# Mutating a helical minibinder against a TetR regulator

The target, a TetR-family transcriptional regulator from Ktedonobacterales: MNPKDQRVDAQHNRAAILAAAHDLLSTHKTVSLNAIAKKAGVANGTLYRHFSTREELILELYCHDVQRHADTVDQLLQEMEPLAALRVWIEQLAVYARMKHGLGEALTKAAESNVVQRTYQPVIQALSCLLKKAEDAGQIRSNIIPDDVLLVAGALWRVPQDQAGIKQAERLLDLILRGLR

The starting 73-residue minibinder: SDDIDAAWDDLQMLILKAMIASHQAREAIDEALESGELTEEEAKELKKKVFKQLKEQFKEFAKIAEKLEELEQ

Here is the predicted structure of the unmutated complex.
């Protein structure tokens, strides 16, 4: 196998491991590294070469999901007006923020590293981009502080996930967006 | 339970607030550096203190998360 094929296989393995971890942690409170490797279709040794500990894997999964979400801004802006893109982006962020399994392990590992640059920075930069585009389009007022918008959007984490909660989240998001005009 | 779910929501809000405060402190340090109120060495030392504070907060948050996971079992 030549070096190019080995690099492509390693990229597939890492992505498969993270996807398996995402699926298992979204539905189970405790998930072993062996279960993740089995679902990803990789040997345990292969998983260990990518992630030395469970805490590292969970932290990398959070960082990966954050970056993927931050990266959606460009596509959303190609598909819709900036204020609509902001609405969709905030709705999607709230879904990621409600994932709780493994949070303690991720925080333990994060306390050992400079992870804020890998998580908060991509989110706030993406939000700032959306707000600037909406302002340039005349859809919101100037001088909106992105940190304030993110903090207020955090209220969407507190609504129930039943039908009444879905309607409440829609009303709360409407209030947030109208407050930016 | 509803009490445990509310505690998870409160924890996630505390984490968000800690990240926001850390970010704002770093930006204030950068502004003071650019204005000449701080030297590069002073700004570096203050950023280390901001980072250390966030790490200690994350250790506290991790303990809370572990406790909440125990209570759900």
């Amino acid at each position: 196998m030549n070096p190019k094929d080995q690099r492509v296989d390693a990229q597939h393995n890492r992505a498969a491991i993270l996807a398996a971890a995402h699926d298992l942690l979204s539905t189970h409170k405790t998930v072993s590294l062996n279960a993740i490797a089995k679902k990803a279709g990789v040997a345990n040794g292969t998983l260990y070469r990518h992630f030395s500990t469970r805490e590292e894997l969970i932290l990398e999964l959070y960082c990966h999901d954050v970056q993927r979400h931050a990266d959606t801004v460009d596509q959303l802006l190609q598909e819709m007006e900036p204020l609509a893109a902001l609405r969709v982006w905030i709705e999607q962020l709230a879904v990621y923020a409600r994932m709780k399994h493994g949070l303690g392990e991720a925080l333990t590992k994060a306390a050992e590293s400079n992870v804020v640059q890998r998580t908060y920075q991509p989110v706030i930069q993406a939000l700032s981009c959306l707000l600037k585009k909406a302002e340039d389009a005349g859809q919101i007022r100037s001088n909106i502080i992105p940190d304030d918008v993110l903090l207020v959007a955090g209220a969407l984490w507190r609504v129930p996930q039943d039908q009444a909660g879905i309607k409440q989240a829609e009303r709360l998001l409407d209030l947030i967006l109208r407050g930016l005009r | 339970s509803d009490d445990i779910d509310a505690a998870w929501d409160d924890l996630q809000m505390l984490i968000l607030k800690a990240m926001i405060a850390s970010h704002q402190a770093r930006e204030a340090i950068d502004e003071a550096l650019e204005s000449g109120e701080l030297t590069e060495e002073e700004a570096k030392e203050l950023k280390k203190k901001v980072f250390k504070q966030l790490k200690e907060q994350f250790k506290e948050f991790a303990k809370i998360a572990e406790k909440l996971e125990e209570l759900e079992q």

The site was mostly helical. The binder's first helix ran from the target's K100 and R158 past W157, L150 and L151 to Y120 and D147, while its second helix covered L107, A110, A111 and V116. All structures and binding outcomes here are predictions from modeled interfaces, and none was measured.

Each step mutated the current lead, the best design so far, and was compared with it.

## Step 1: I20R

With I20R, predicted binding was far weaker. The binder's isoleucine had nestled against the target's Y120, D147 and L151, and the mutant could not be placed reliably. In this background, a long, charged side chain may have been a poor substitute for compact hydrophobic contact.

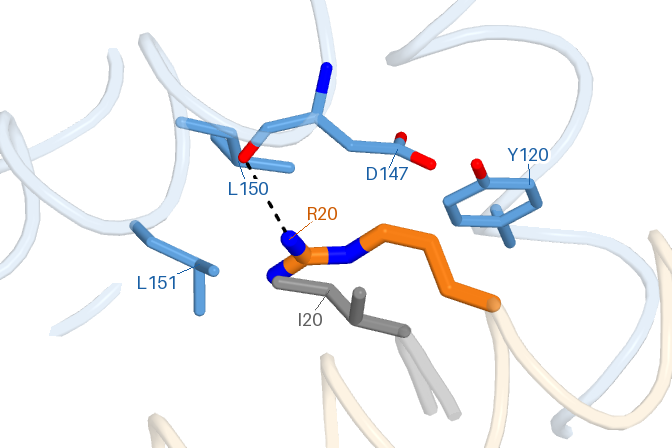
I20R beside the target's Y120, D147, L150 and L151, with the old side chain gray, the new one orange and target residues blue. The close-ups each come from a single predicted structure, whose polar contacts are dashed; only those that persist from model to model count as bonds in the text.

## Step 2: H23F, R26H and F58M

This trio ranked far lower, with no dependable binding position. H23 had leaned on the target's Y120 and hydrogen-bonded to Q121, a bond phenylalanine's side chain cannot make. F58 had covered the target's L107, A110, A111 and V115, while R26 only grazed the site. No single mutation could be blamed.

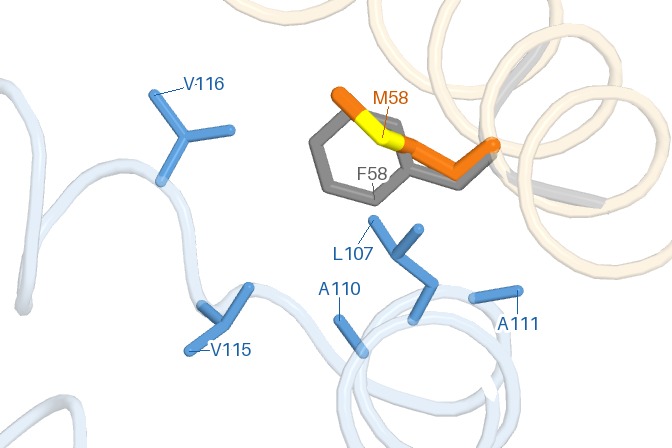
F58M overlaid on the earlier pose, with the target's L107, A110, A111, V115 and V116.

## Step 3: I20P

I20P was far less likely to bind, by the model, and its placement was uncertain. Proline lacks the backbone NH that a helix needs, so it probably distorted the first helix where isoleucine had met the target's Y120 and L151.

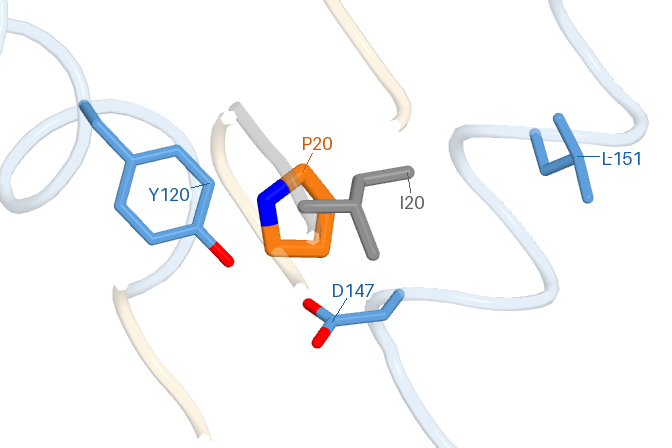
I20P with the target's Y120, D147 and L151.

## Step 4: E72H

E72H ranked far lower and gave no trustworthy complex. The glutamate, near the binder's C-terminus, had only brushed the target's K29. Lost charge attraction is conceivable, but so light a contact does not explain the size of the drop.

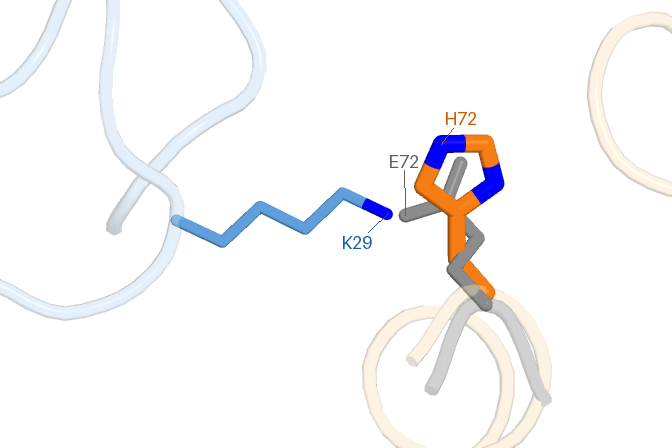
E72H overlaid on the earlier pose, near the target's K29.

## Step 5: L16G and E72P

Predicted binding was far weaker with L16G and E72P, and the model could not settle on an arrangement. L16 had rested against the target's L150, L151 and W157. Glycine would leave that hydrophobic patch uncovered and loosen the helix, but replacing E72 had already proved costly alone.

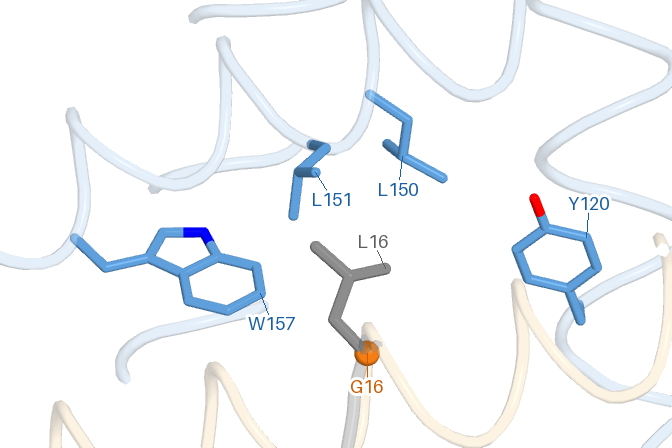
L16G overlaid on the earlier pose, with the target's Y120, L150, L151 and W157.

## Step 6: L54A

L54A made the design far less likely to bind, by the model, leaving its position unresolved. Leucine had reached from the second helix to the target's V116. Alanine was probably too short to maintain that contact, and may also have given the binder's own helices less support.

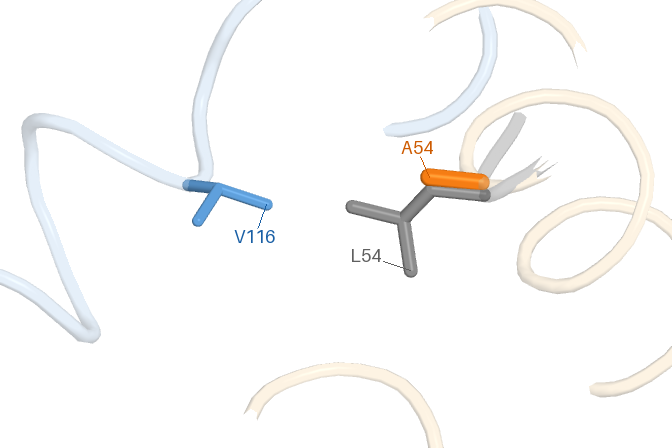
L54A overlaid on the earlier pose, next to the target's V116.

## Step 7: H23Y, A62S and E69H

Together these ranked far lower, and no reliable complex emerged. Tyrosine replaced the histidine bonded to the target's Q121, serine put a polar group where A62 had met the target's L107, and E69H altered a glancing contact around the target's K100 and L103. Their effects could not be separated.

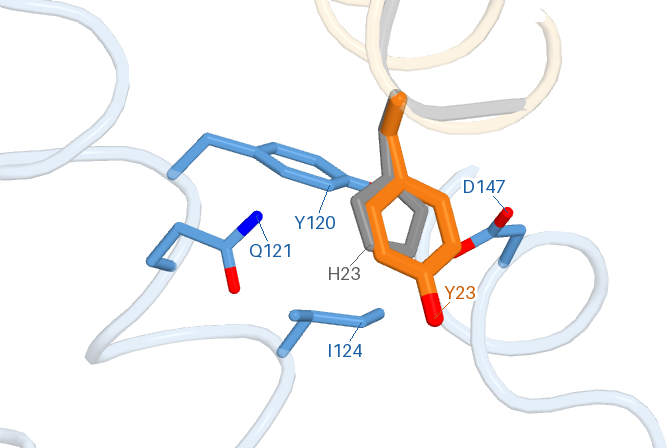
H23Y overlaid on the earlier pose, with the target's Y120, Q121, I124 and D147.

## Step 8: Q12M

Q12M strengthened predicted binding and became the current lead. Glutamine had hydrogen-bonded to the backbone of the target's A97, whereas methionine lay against both A97 and W157. A flexible, nonpolar side chain apparently suited this spot well enough to outweigh the lost bond and a lost contact between the binder's I15 and the target's L103.

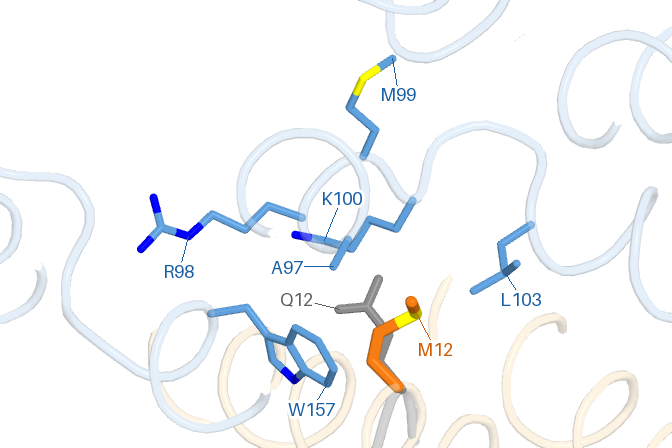
Q12M with the target's A97, K100, L103, W157 and nearby residues.

## Step 9: D9G, I20R and H23Y

Added to M12, these mutations ranked higher, and all were carried forward. D9 had pressed against the target's W157 and R158, which glycine scarcely reached. R20 gave up isoleucine's contact with the target's L151 but formed a salt bridge with D147. Y23 kept histidine's contacts with the target's Y120 and Q121 and added V116.

Both I20R and H23Y had appeared in much lower-ranked designs, so their effects seemed to depend on the accompanying residues. The gain could be credited only to the set.

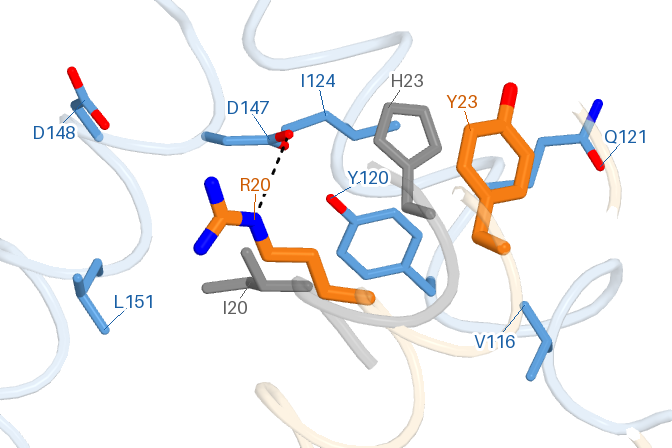
I20R and H23Y with the target's V116, Y120, Q121, D147, L151 and nearby residues.

## Step 10: D5E, M19L and F58L

Predicted binding was about the same with these mutations, so the lead stood. E5 was looser against the target's P160 than D5 had been. L19 kept the target's Y120 but lost V116, and L58 kept A110 and A111 but lost L107 and V115. New contacts, including a salt bridge from R20 to the target's D148, may have compensated.

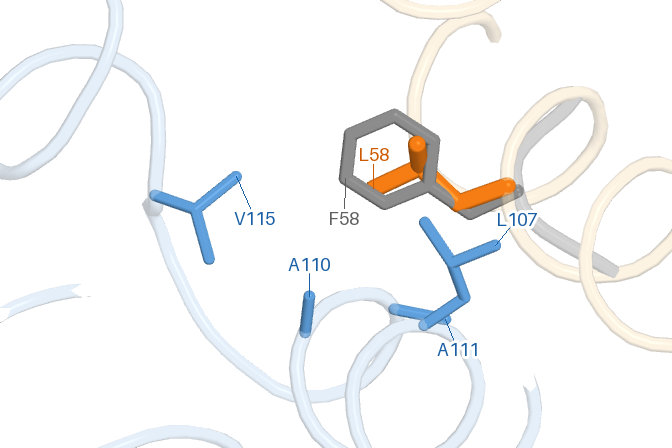
F58L with the target's L107, A110, A111 and V115.

## Step 11: M13F and Y23P

This pair was far less likely to bind, by the model, and could not be positioned with confidence. M13 had fitted against the target's L151, G154 and W157, where a rigid ring might be crowded. Proline removed Y23's broad contact around the target's Y120 and probably strained the helix. Either could have been responsible.

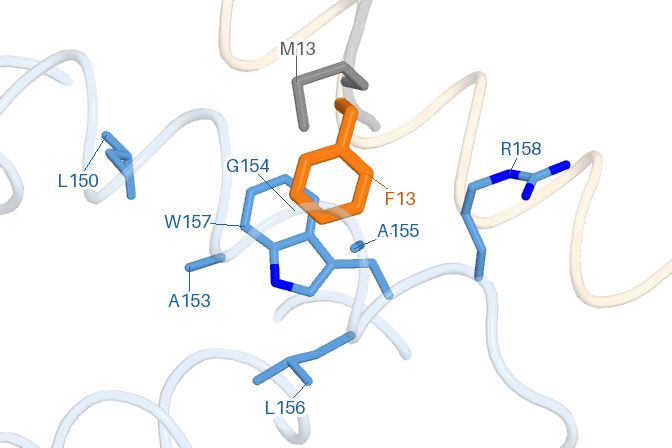
M13F overlaid on the earlier pose, with the target's L150, G154, W157 and nearby residues.

## Step 12: M12G, R20I and Y23H

The design with these mutations ranked lower. I20 regained the target's L151 in place of the salt bridge, and H23 recovered its hydrogen bond to the target's Q121 but lost V116. G12 lost the target's A97 and hardly reached W157. Given step 8, removing methionine was a plausible cause, though it was not isolated here.

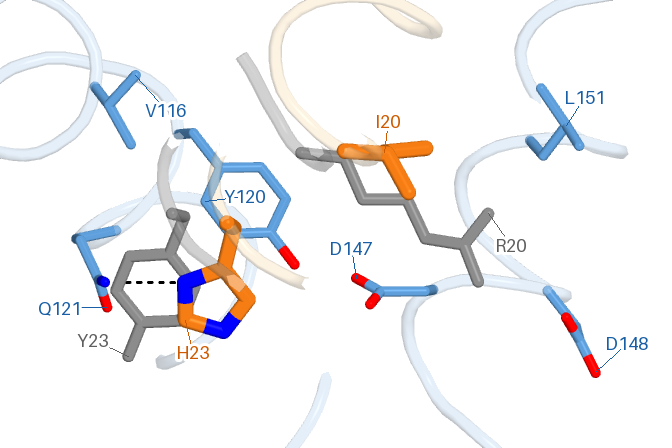
R20I and Y23H with the target's V116, Y120, Q121, D147, D148 and L151.

## Step 13: R20I and F61S

R20I with F61S gave stronger predicted binding and took over as the current lead, retaining G9, M12 and Y23. Isoleucine again traded the salt bridge with the target's D147 for contact with L151, while staying against Y120 and D147. Position 61 only skimmed the target's L107 before and after. Elsewhere, the binder's D5 gained a salt bridge with the target's K100.

Restored hydrophobic contact was an appealing explanation, but F61S might also have helped.

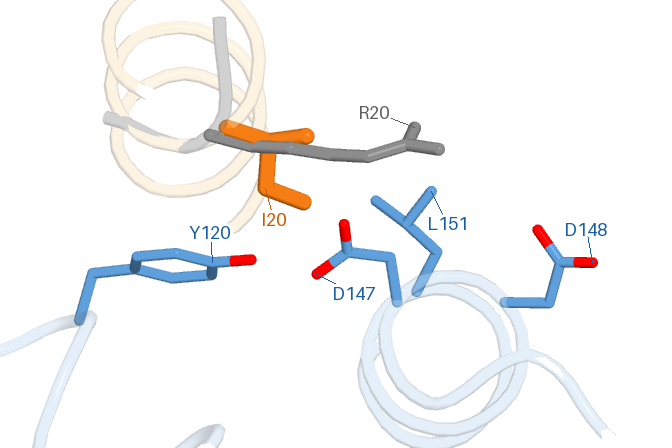
R20I with the target's Y120, D147, D148 and L151.

## Step 14: F58L

F58L alone left the ranking essentially unchanged and was not kept. Phenylalanine had touched the target's L107, A110 and V115, while leucine touched A110 and A111. The binder's M19 picked up V115 and its A62 picked up L107, suggesting that neighbors could cover for the smaller side chain.

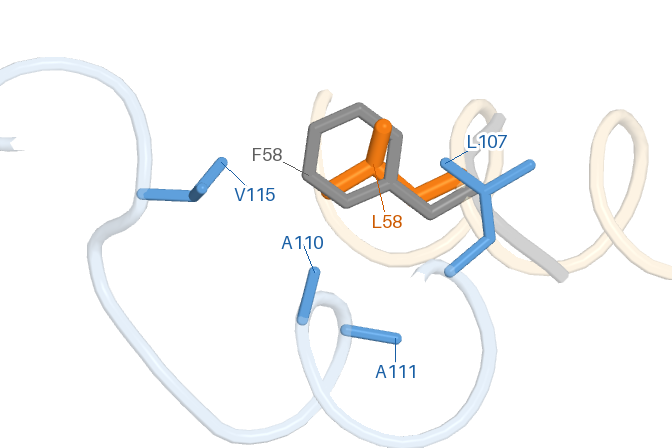
F58L beside the target's L107, A110, A111 and V115.

## Step 15: M19L and E66N

With M19L and E66N, the design was about as likely to bind, by the model, and the lead stayed. Leucine met the target's V116 and Y120 just as methionine had, consistent with their similar size and hydrophobicity. E66 had no lasting target contact, and asparagine merely brushed the target's G104 and E105.

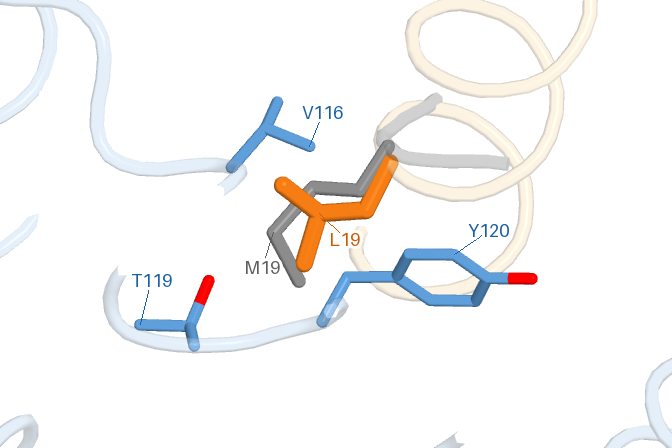
M19L with the target's V116, T119 and Y120.

## Step 16: G9E

G9E weakened predicted binding sharply and left the binder's placement uncertain. Glycine had sat lightly beside the target's W157 and R158. Aspartate had been accommodated there earlier, so negative charge alone was an unlikely cause. The longer glutamate may have been too large for the space in this design.

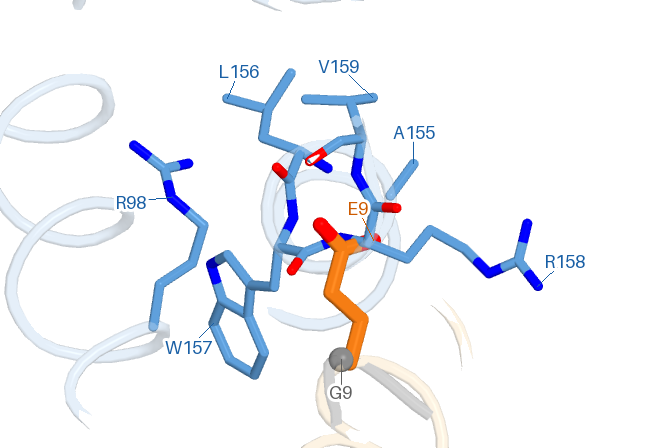
G9E overlaid on the earlier pose, with the target's W157, R158 and nearby residues.

## The final design

The best design came from step 13 and carried D9G, Q12M, H23Y and F61S. It ranked far higher than the start, with a confidently predicted interface.

Its sequence: SDDIDAAWGDLMMLILKAMIASYQAREAIDEALESGELTEEEAKELKKKVFKQLKEQFKESAKIAEKLEELEQ

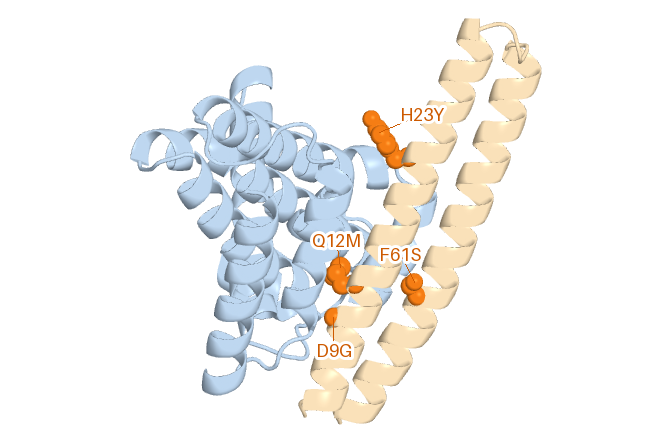
The final complex, with the target pale blue, the binder pale orange and side chains that differ from the start as orange spheres.

## What this target wants

The predictions favor a hydrophobic stripe along the binder's first helix: M12 against the target's A97, L103 and W157, M13 against L151 and G154, L16 against L150 and W157, and I20 against Y120 and L151. Methionine at 12 had the clearest support, having helped on its own. Tyrosine at 23, spanning the target's V116, Y120 and Q121, and glycine at 9 were favored only in combination, and arginine at 20 depended on its background.

On the second helix, the model preferred leucine to alanine at 54 and accepted phenylalanine or leucine at 58, over the target's A110. Methionine or leucine likewise served at 19. Around the edges, the final design paired acidic D5 and E72 with the target's K100, and D10 with R158.

The predictions argue against glutamate at 9, histidine at 72 and proline within the first helix. Glycine at 12 or 16 also looked unfavorable, though each was tried only alongside other mutations.